The target is thioredoxin: MSEDITSVDDQSFNSEVISCKGFVLVDFWAEWCRPCKSLMPYIEQLARDKKGKVKVCKFNVDGETDVPSKYGIQSIPTLIIFQDGKEIARKVGIINDLSSWVNNKIS

The starting binder is a nanobody, numbered sequentially along its chain: QLQLVESGGGLVQAGGSMRLSCAASGFPSFYEQGWHRQAPGKQRELVAKIIGGSIYYDDSVKGRFTISRDNTKNTVYLQMNSLKVEDTAVYYCAAGEETPDFMKLYWGQGTQVTVSS

Predicted structure:
Amino acid sequence: MSEDITSVDDQSFNSEVISCKGFVLVDFWAEWCRPCKSLMPYIEQLARDKKGKVKVCKFNVDGETDVPSKYGIQSIPTLIIFQDGKEIARKVGIINDLSSWVNNKIS
Amino acid sequence: QLQLVESGGGLVQAGGSMRLSCAASGFPSFYEQGWHRQAPGKQRELVAKIIGGSIYYDDSVKGRFTISRDNTKNTVYLQMNSLKVEDTAVYYCAAGEETPDFMKLYWGQGTQVTVSS
Repeated sequence: MSEDITSVDDQSFNSEVISCKGFVLVDFWAEWCRPCKSLMPYIEQLARDKKGKVKVCKFNVDGETDVPSKYGIQSIPTLIIFQDGKEIARKVGIINDLSSWVNNKIS
Repeated sequence: QLQLVESGGGLVQAGGSMRLSCAASGFPSFYEQGWHRQAPGKQRELVAKIIGGSIYYDDSVKGRFTISRDNTKNTVYLQMNSLKVEDTAVYYCAAGEETPDFMKLYWGQGTQVTVSS
């Protein structure tokens, strides 16, 4: 189920997200964050539906802070879309139609 | 305007004790509160956390550190006993305020703890 989502941390973020050509969606989350957990099934579905088109990653903010600080993560969940290592969009909080939002940003 | 302010840091001999405080201004209703630390040249790491009614400790501090909360003062404490040189770090207070759509994260500015041998 979650094999289509790559877990990243401060050490792997560059190689998995920044150095990745194309589109990467990063879900900044924590285990204790109830809104984050309610979004996760939709993130998992997106990862399956967009396999080969959008790489989906998740970043647990509850122990590693360098990347979250660099990107000003002040609330979770926060979704950031990267294209060729550059942030092109972000959304804070639960999103009503994740698939439509992602399709809009990658087109 | 909600702010977290750490206090209580400083210099202490190995084997000694120190108590950190984290006061919250305003009228917080935090779902989680805790302490993280960052040693020189290392990543920030979780030390202790209160989530709802549960308490978590990193294995490196279990039995030596105790987190507690005084709701009447909106203050979270970290009691650090049997301090070691490797506990030297900047200690950051952290908290999460839950809303229906997201968790808002708060960090303090940090307080230095230096443990000398």

All structures and shifts in binding described here are computed predictions that have not been checked by experiment.

## Variant 1: M103A and L105V

Two CDR3 side chains are shortened. M103 rests against target W32 and C33, and L105 against target W32, Q74 and I76; their backbones hydrogen-bond to those of I76 and Q74, respectively. Predicted affinity decreases. No reliable bound structure emerges, so lost hydrophobic contact is only a plausible explanation.

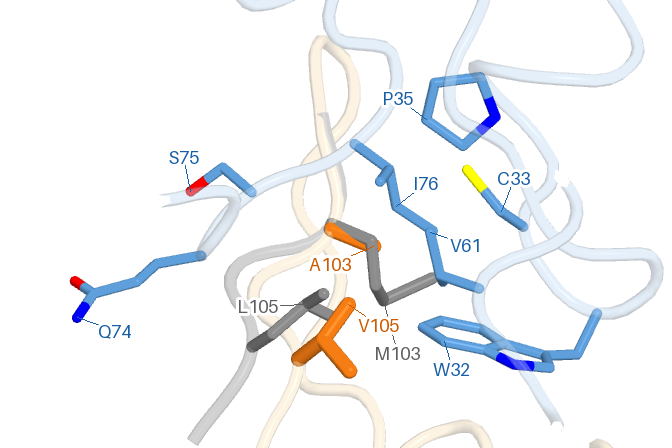
M103A and L105V near target W32, C33, Q74 and I76, with old side chains in gray, new ones in orange and target residues in blue. Throughout, dashed lines are the polar contacts of just the one model drawn; the text counts only contacts that most of the models share.

## Variant 2: E32F and I51V

Binder E32 in CDR1 and I51 in CDR2 both lie against target W32. Predicted binding is improved, and this variant becomes the parent sequence. Both replacements keep the contact. A phenyl ring probably suits the tryptophan better than a carboxylate, which is costly to shield from water, although the two changes are not tested separately.

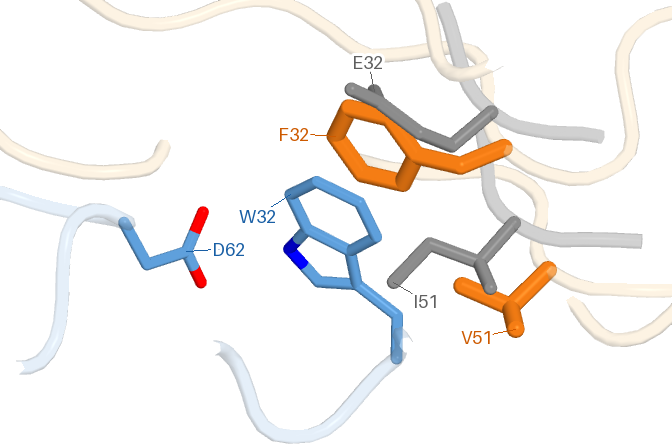
E32F and I51V beside target W32 and D62.

## Variant 3: I55T and F102L

I55 in CDR2 makes no lasting contact with the target, while F102 in CDR3 lies against target S75. Predicted binding is essentially unchanged, and the parent sequence is retained. T55 stays out of the interface, and L102 reaches target G93 as well as S75. An aromatic ring appears unnecessary at position 102.

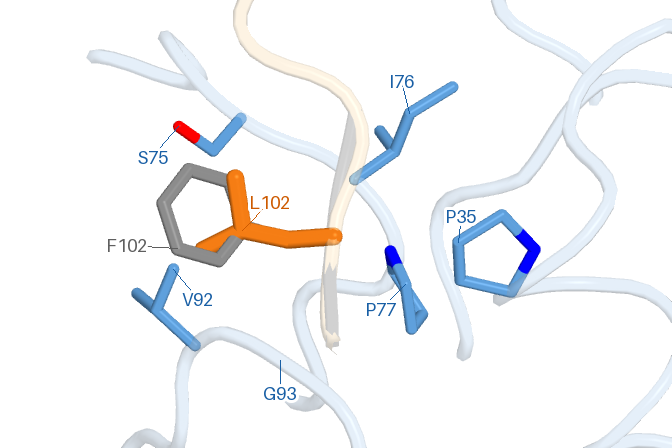
F102L beside target S75 and G93.

## Variant 4: S54N and M103V

S54 in CDR2 has no steady partner, whereas M103 touches target W32 and C33. Predicted affinity stays about level, and neither change is kept. N54 also lacks a partner. V103 preserves the methionine's contacts and backbone bond and adds target P35, suggesting that a short, branched hydrophobe is sufficient here.

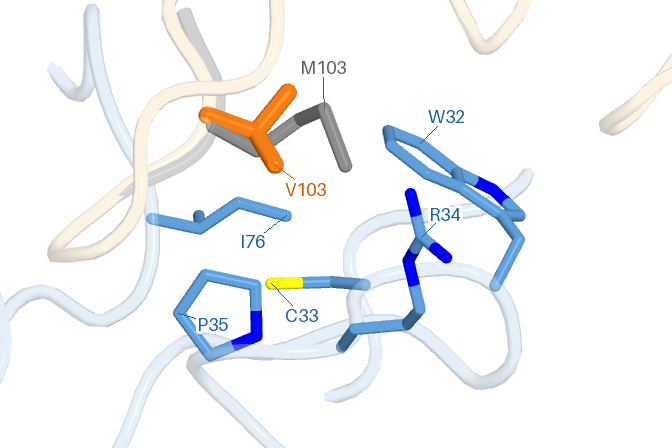
M103V near target W32, C33, P35 and I76.

## Variant 5: Y31F and V51F

Y31 in CDR1 leans on target R34, and V51 in CDR2 on target W32. With phenylalanine at both positions, the variant is expected to be a weaker binder. Both contacts survive, and F31 also reaches W32, so no missing contact explains the loss. The rings may crowd one another around the tryptophan.

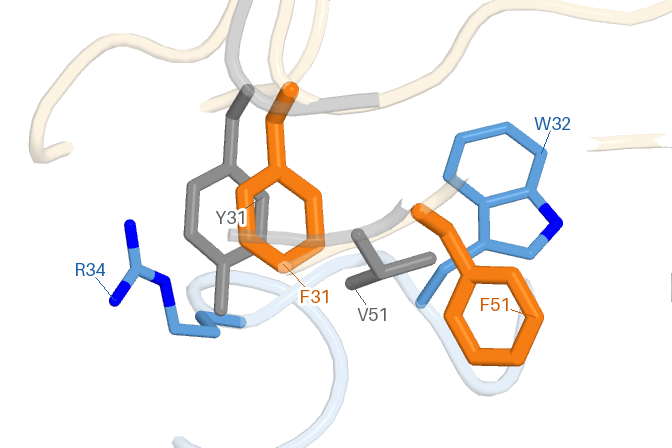
Y31F and V51F beside target W32 and R34.

## Variant 6: K49H and K104Y

In the parent sequence, K49 of CDR2 only grazes target W32 and D62, as K104 of CDR3 does target Q74 and S75. Replacing both has no clear effect on predicted binding, so the lysines stay. H49 brushes W32, and Y104 remains marginal. Neither positive charge seems essential in this setting.

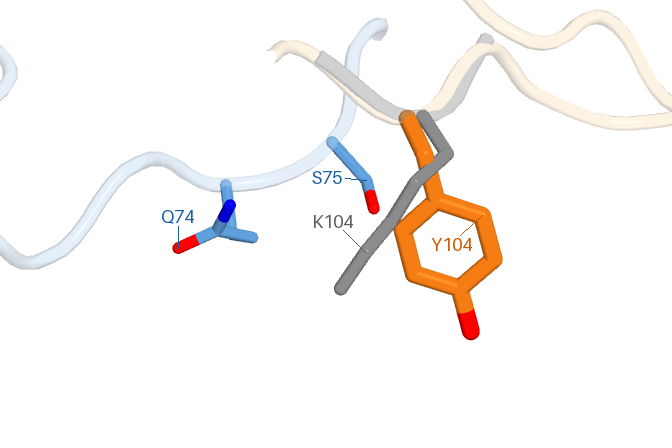
K104Y beside target Q74 and S75.

## Variant 7: M103S and L105W

Binder M103, on target W32 and C33, becomes small and polar, while L105, on target W32, Q74 and I76, becomes much larger. The result is a large predicted loss, and the binder cannot be placed with confidence. Serine may leave nonpolar surface uncovered, or tryptophan may not fit the space that leucine fills.

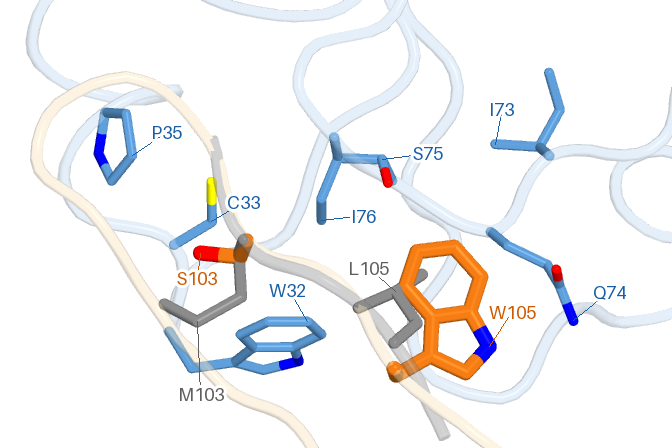
M103S and L105W near target W32, C33, Q74 and I76.

## Variant 8: F102Q and L105H

Polar residues replace binder F102, which touches target S75, and L105, which spans target W32, Q74 and I76. Predicted binding is reduced. Q102 hydrogen-bonds to S75, and binder D101 gains contact with target I94. H105 keeps W32 and the backbone bond but no longer packs against Q74 or I76. The new interactions probably fail to repay the lost nonpolar contact.

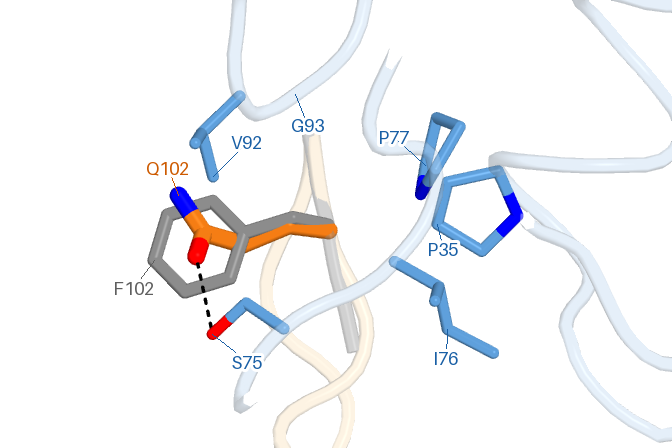
F102Q near target S75 and G93.

## Variant 9: V51F, E98Y and K104N

E98 in CDR3 lies along target R34 and forms a salt bridge with it. Binder V51 touches target W32, and K104 skims target Q74 and S75. Predicted affinity decreases sharply, with no dependable structure to inspect. Tyrosine cannot supply the salt bridge, a likely cost, but V51F also features in an earlier loss and may contribute.

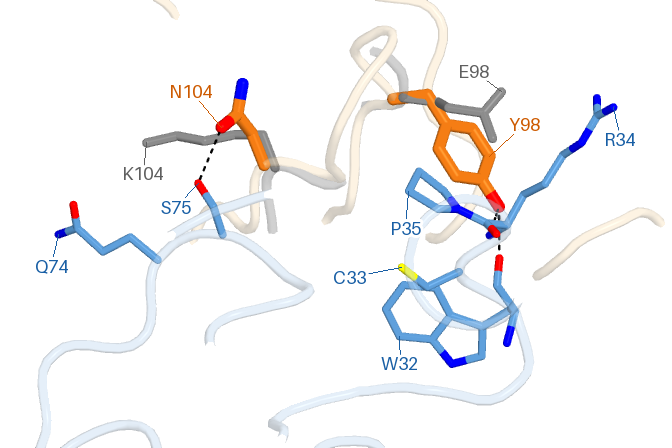
E98Y and K104N near target R34, Q74 and S75.

## Variant 10: F32S and K49E

Binder F32 sits against target W32, and K49 lightly touches target W32 and D62. This variant is expected to be a much weaker binder. S32 still meets the tryptophan but offers little surface. E49 places a negative charge near D62, which also loses a hydrogen bond from binder H36. Since histidine is tolerated at position 49, charge repulsion and thinner packing are likelier causes than the absence of lysine.

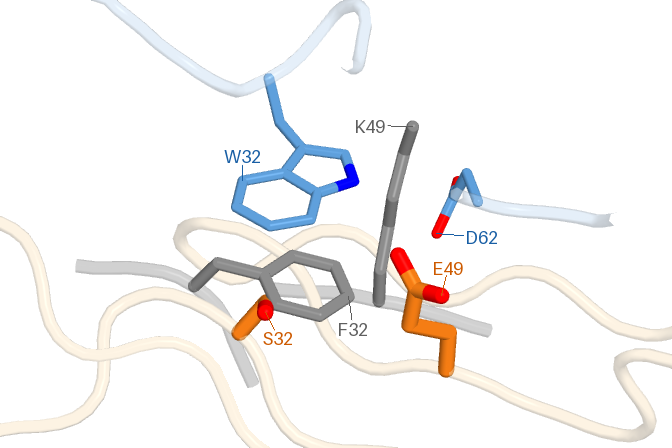
F32S and K49E beside target W32 and D62.

## Variant 11: Y31V, I55T and M103V

Three binder residues shrink: Y31 on target R34, I55 outside the interface, and M103 on target W32 and C33. Predicted affinity increases, and all three changes enter the parent sequence.

V31 contacts W32 instead of R34, V103 keeps the methionine's partners, and T55 has none. Framework Q43 gains a hydrogen bond to target D66, while binder H36 loses its bond to target D62. I55T and M103V each appeared in a neutral variant, which points toward Y31V without isolating it.

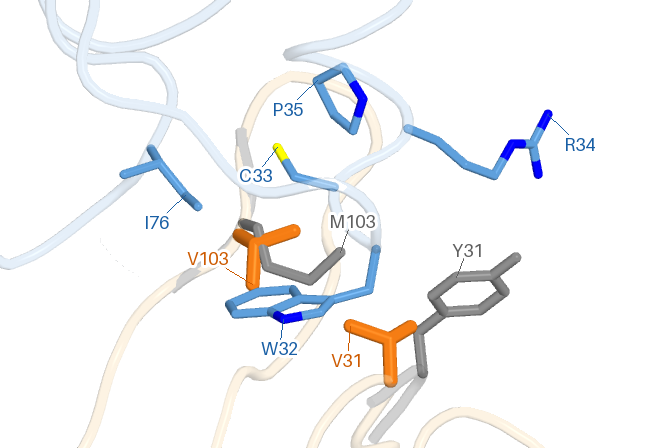
Y31V and M103V near target W32, C33 and R34.

## Variant 12: G96A and F102L

In CDR3, G96 has no persistent target contact, and F102 rests on target S75. The pair gives a predicted gain and is carried forward. The new methyl group of A96 meets target W32, and L102 again touches S75 and G93. Because F102L was neutral alongside I55T, the added packing around the tryptophan is the likelier source, though the changes may act together.

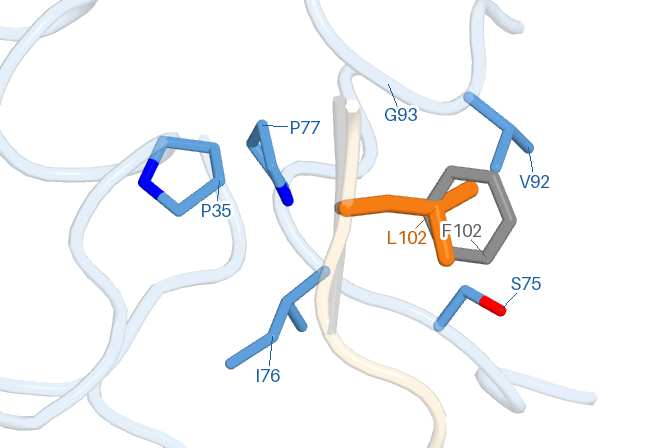
F102L near target S75, V92 and G93.

## Variant 13: E98D, L102I and V103L

These conservative changes affect binder E98, paired with target R34; L102, on target S75 and G93; and V103, now on target W32, C33 and I76. Predicted binding is greatly reduced. I102 adds target V92 and L103 adds target P35, but D98 loses R34, and the backbone bond from binder D101 to target I94 disappears. Aspartate is probably too short for the salt bridge, and the reshaped hydrophobes may displace the loop.

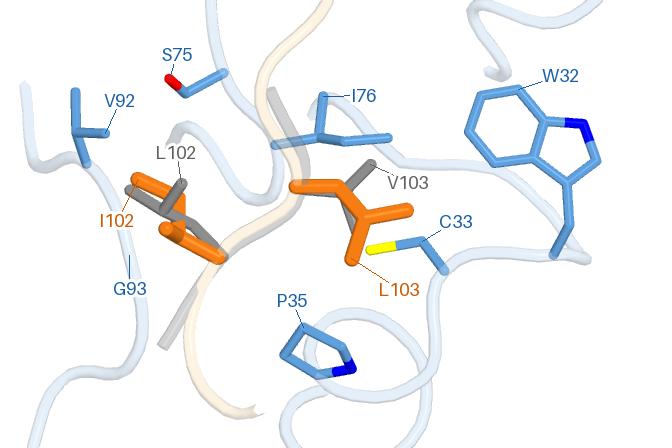
L102I and V103L near target W32, P35, S75 and V92.

## Variant 14: F32Y and K104R

Binder F32 contacts target W32, while K104 sits at the fringe of target Q74 and S75. Neither a gain nor a loss is predicted, and the parent sequence stands. Both replacements reproduce the old contacts, suggesting that position 32 accepts a hydroxyl group when its ring is preserved.

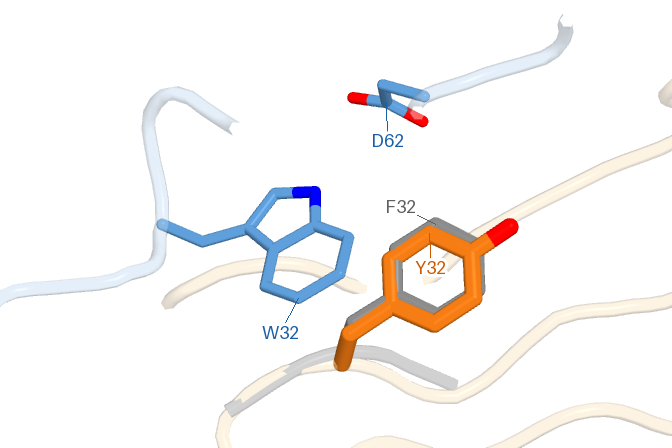
F32Y beside target W32 and D62.

## Variant 15: L102Y and K104Y

Tyrosines replace binder L102, which covers target S75 and G93, and K104, which hardly engages target Q74 and S75. Predicted affinity decreases. Y104 packs against Q74 and hydrogen-bonds to it, but Y102 loses G93. As K104Y was tolerated earlier, a poorer fit of the long, hydroxyl-tipped ring at position 102 is the more likely cause.

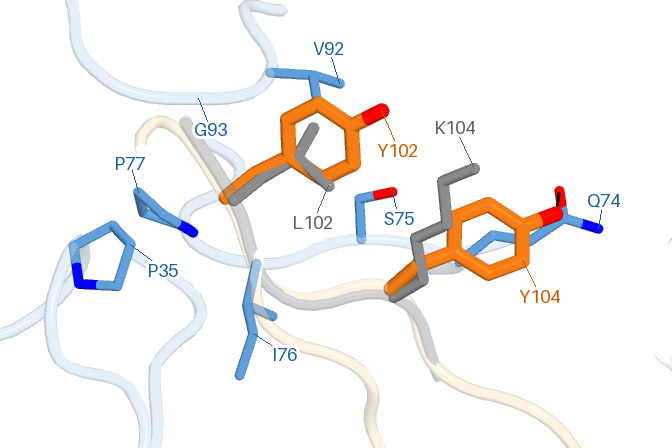
L102Y and K104Y near target Q74, S75 and G93.

## Variant 16: F32Y, V51I and L105V

All three binder residues touch target W32, and L105 also reaches target Q74 and I76. A loss in binding is predicted. Y32 and I51 stay on the tryptophan, whereas V105 retains only its backbone bond to Q74. Valine seems too short at position 105, consistent with variant 1, although the larger residue at 51 may also matter.

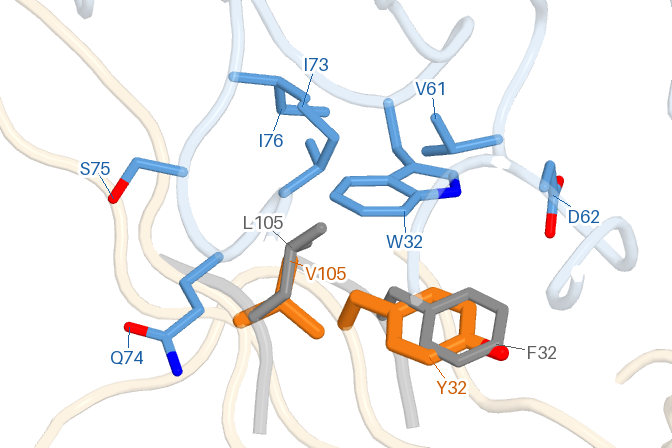
F32Y and L105V near target W32, Q74 and I76.

## Variant 17: V31W and D101E

Binder V31 packs against target W32, and D101 in CDR3 shares a backbone hydrogen bond with target I94. Enlarging both decreases predicted affinity steeply. E101 keeps the bond and binder V103 gains target P35, but W31 makes only glancing contact with W32. The bulky indole probably cannot settle where valine does, though a cost from D101E cannot be excluded.

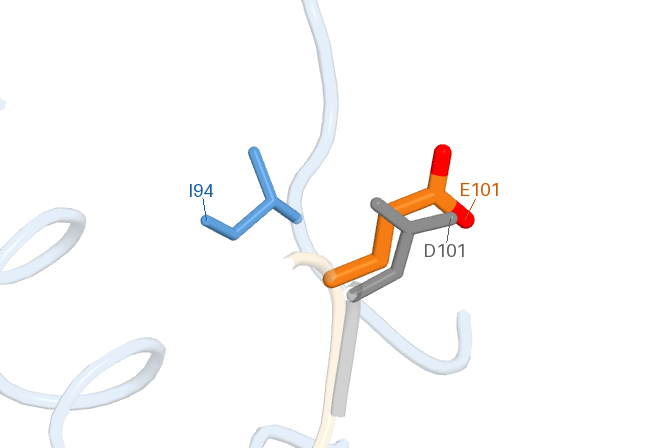
D101E beside target I94.

## Variant 18: V31Y and V103I

Binder V31, on target W32, reverts to tyrosine, and V103, on target W32, C33 and I76, grows by one carbon. Much weaker binding is expected. Both keep their contacts and I103 adds target P35, while binder Q43 loses its hydrogen bond to target D66. These differences hardly explain so large a loss; the extra bulk may shift how the nanobody sits.

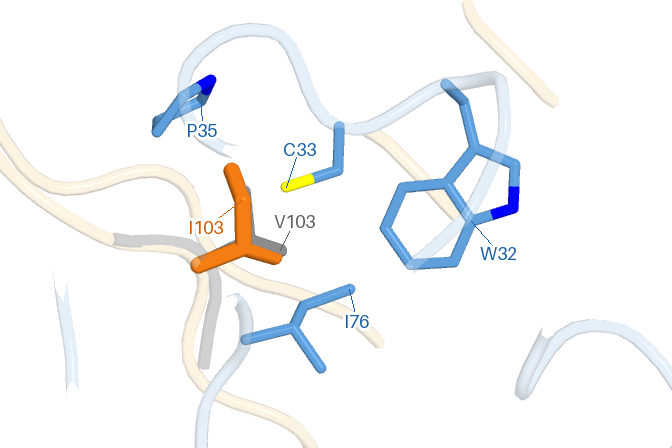
V103I near target W32, C33, P35 and I76.

## Variant 19: V31Y, A96Y and L102G

Binder V31 and A96 both abut target W32, and L102 lies over target S75 and G93. The predicted loss is large. Y96 touches W32, but binder positions 31 and 51 lose it, and G102 only brushes target P35, I76 and P77. Binder V103 gains a backbone hydrogen bond to S75, while Q43 loses its bond to target D66. Crowding at the tryptophan and removal of the leucine side chain plausibly both contribute.

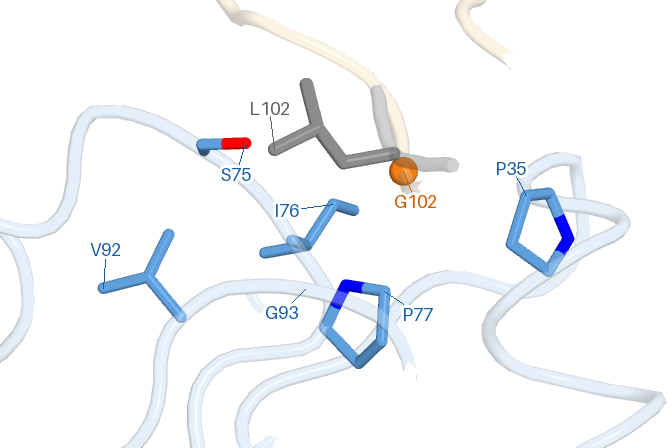
L102G near target P35, S75, P77 and G93.

## What the predictions favor

The best design is variant 12, which carries Y31V, E32F, I51V, I55T, G96A, F102L and M103V. Its interface is modelled with confidence, and it is predicted to bind far more strongly than the starting nanobody.

Its sequence is: QLQLVESGGGLVQAGGSMRLSCAASGFPSFVFQGWHRQAPGKQRELVAKIVGGSTYYDDSVKGRFTISRDNTKNTVYLQMNSLKVEDTAVYYCAAAEETPDLVKLYWGQGTQVTVSS

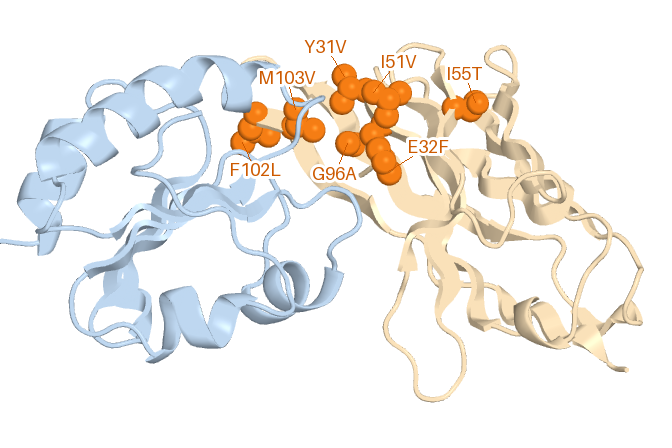
The final complex, with thioredoxin in pale blue, the binder in pale orange and side chains that differ from the start as orange spheres.

The predictions favor surrounding target W32 with nonpolar side chains of closely matched size: an aromatic ring at binder position 32, valines at 31, 51 and 103, alanine at 96 and leucine at 105. Methionine also serves at 103, and leucine at 102 covers target S75 and G93. Since changes are always tested in groups, these individual preferences remain inferences.

Around this core, the favored models join the backbone of binder residues 101, 103 and 105 to target I94, I76 and Q74, respectively. Glutamate at 98 has the charge and reach to pair with target R34. Binder K49 forms a salt bridge with target D62 in the final model, although histidine appears acceptable. In the framework, Q43 hydrogen-bonds to target Q11 and D66, and R44 and W107 rest on target T65. Binder positions 54, 55 and 104 seem comparatively permissive.

The predictions disfavor bulky rings at binder positions 31, 51 and 96, an acid at 49, and any tested replacement of E98 or L105. Variants with glycine or a polar residue at 102 also fare poorly, as do those with alanine, serine, leucine or isoleucine at 103. An added contact is no assurance of a predicted gain, particularly when existing packing or polar bonds are lost along with it.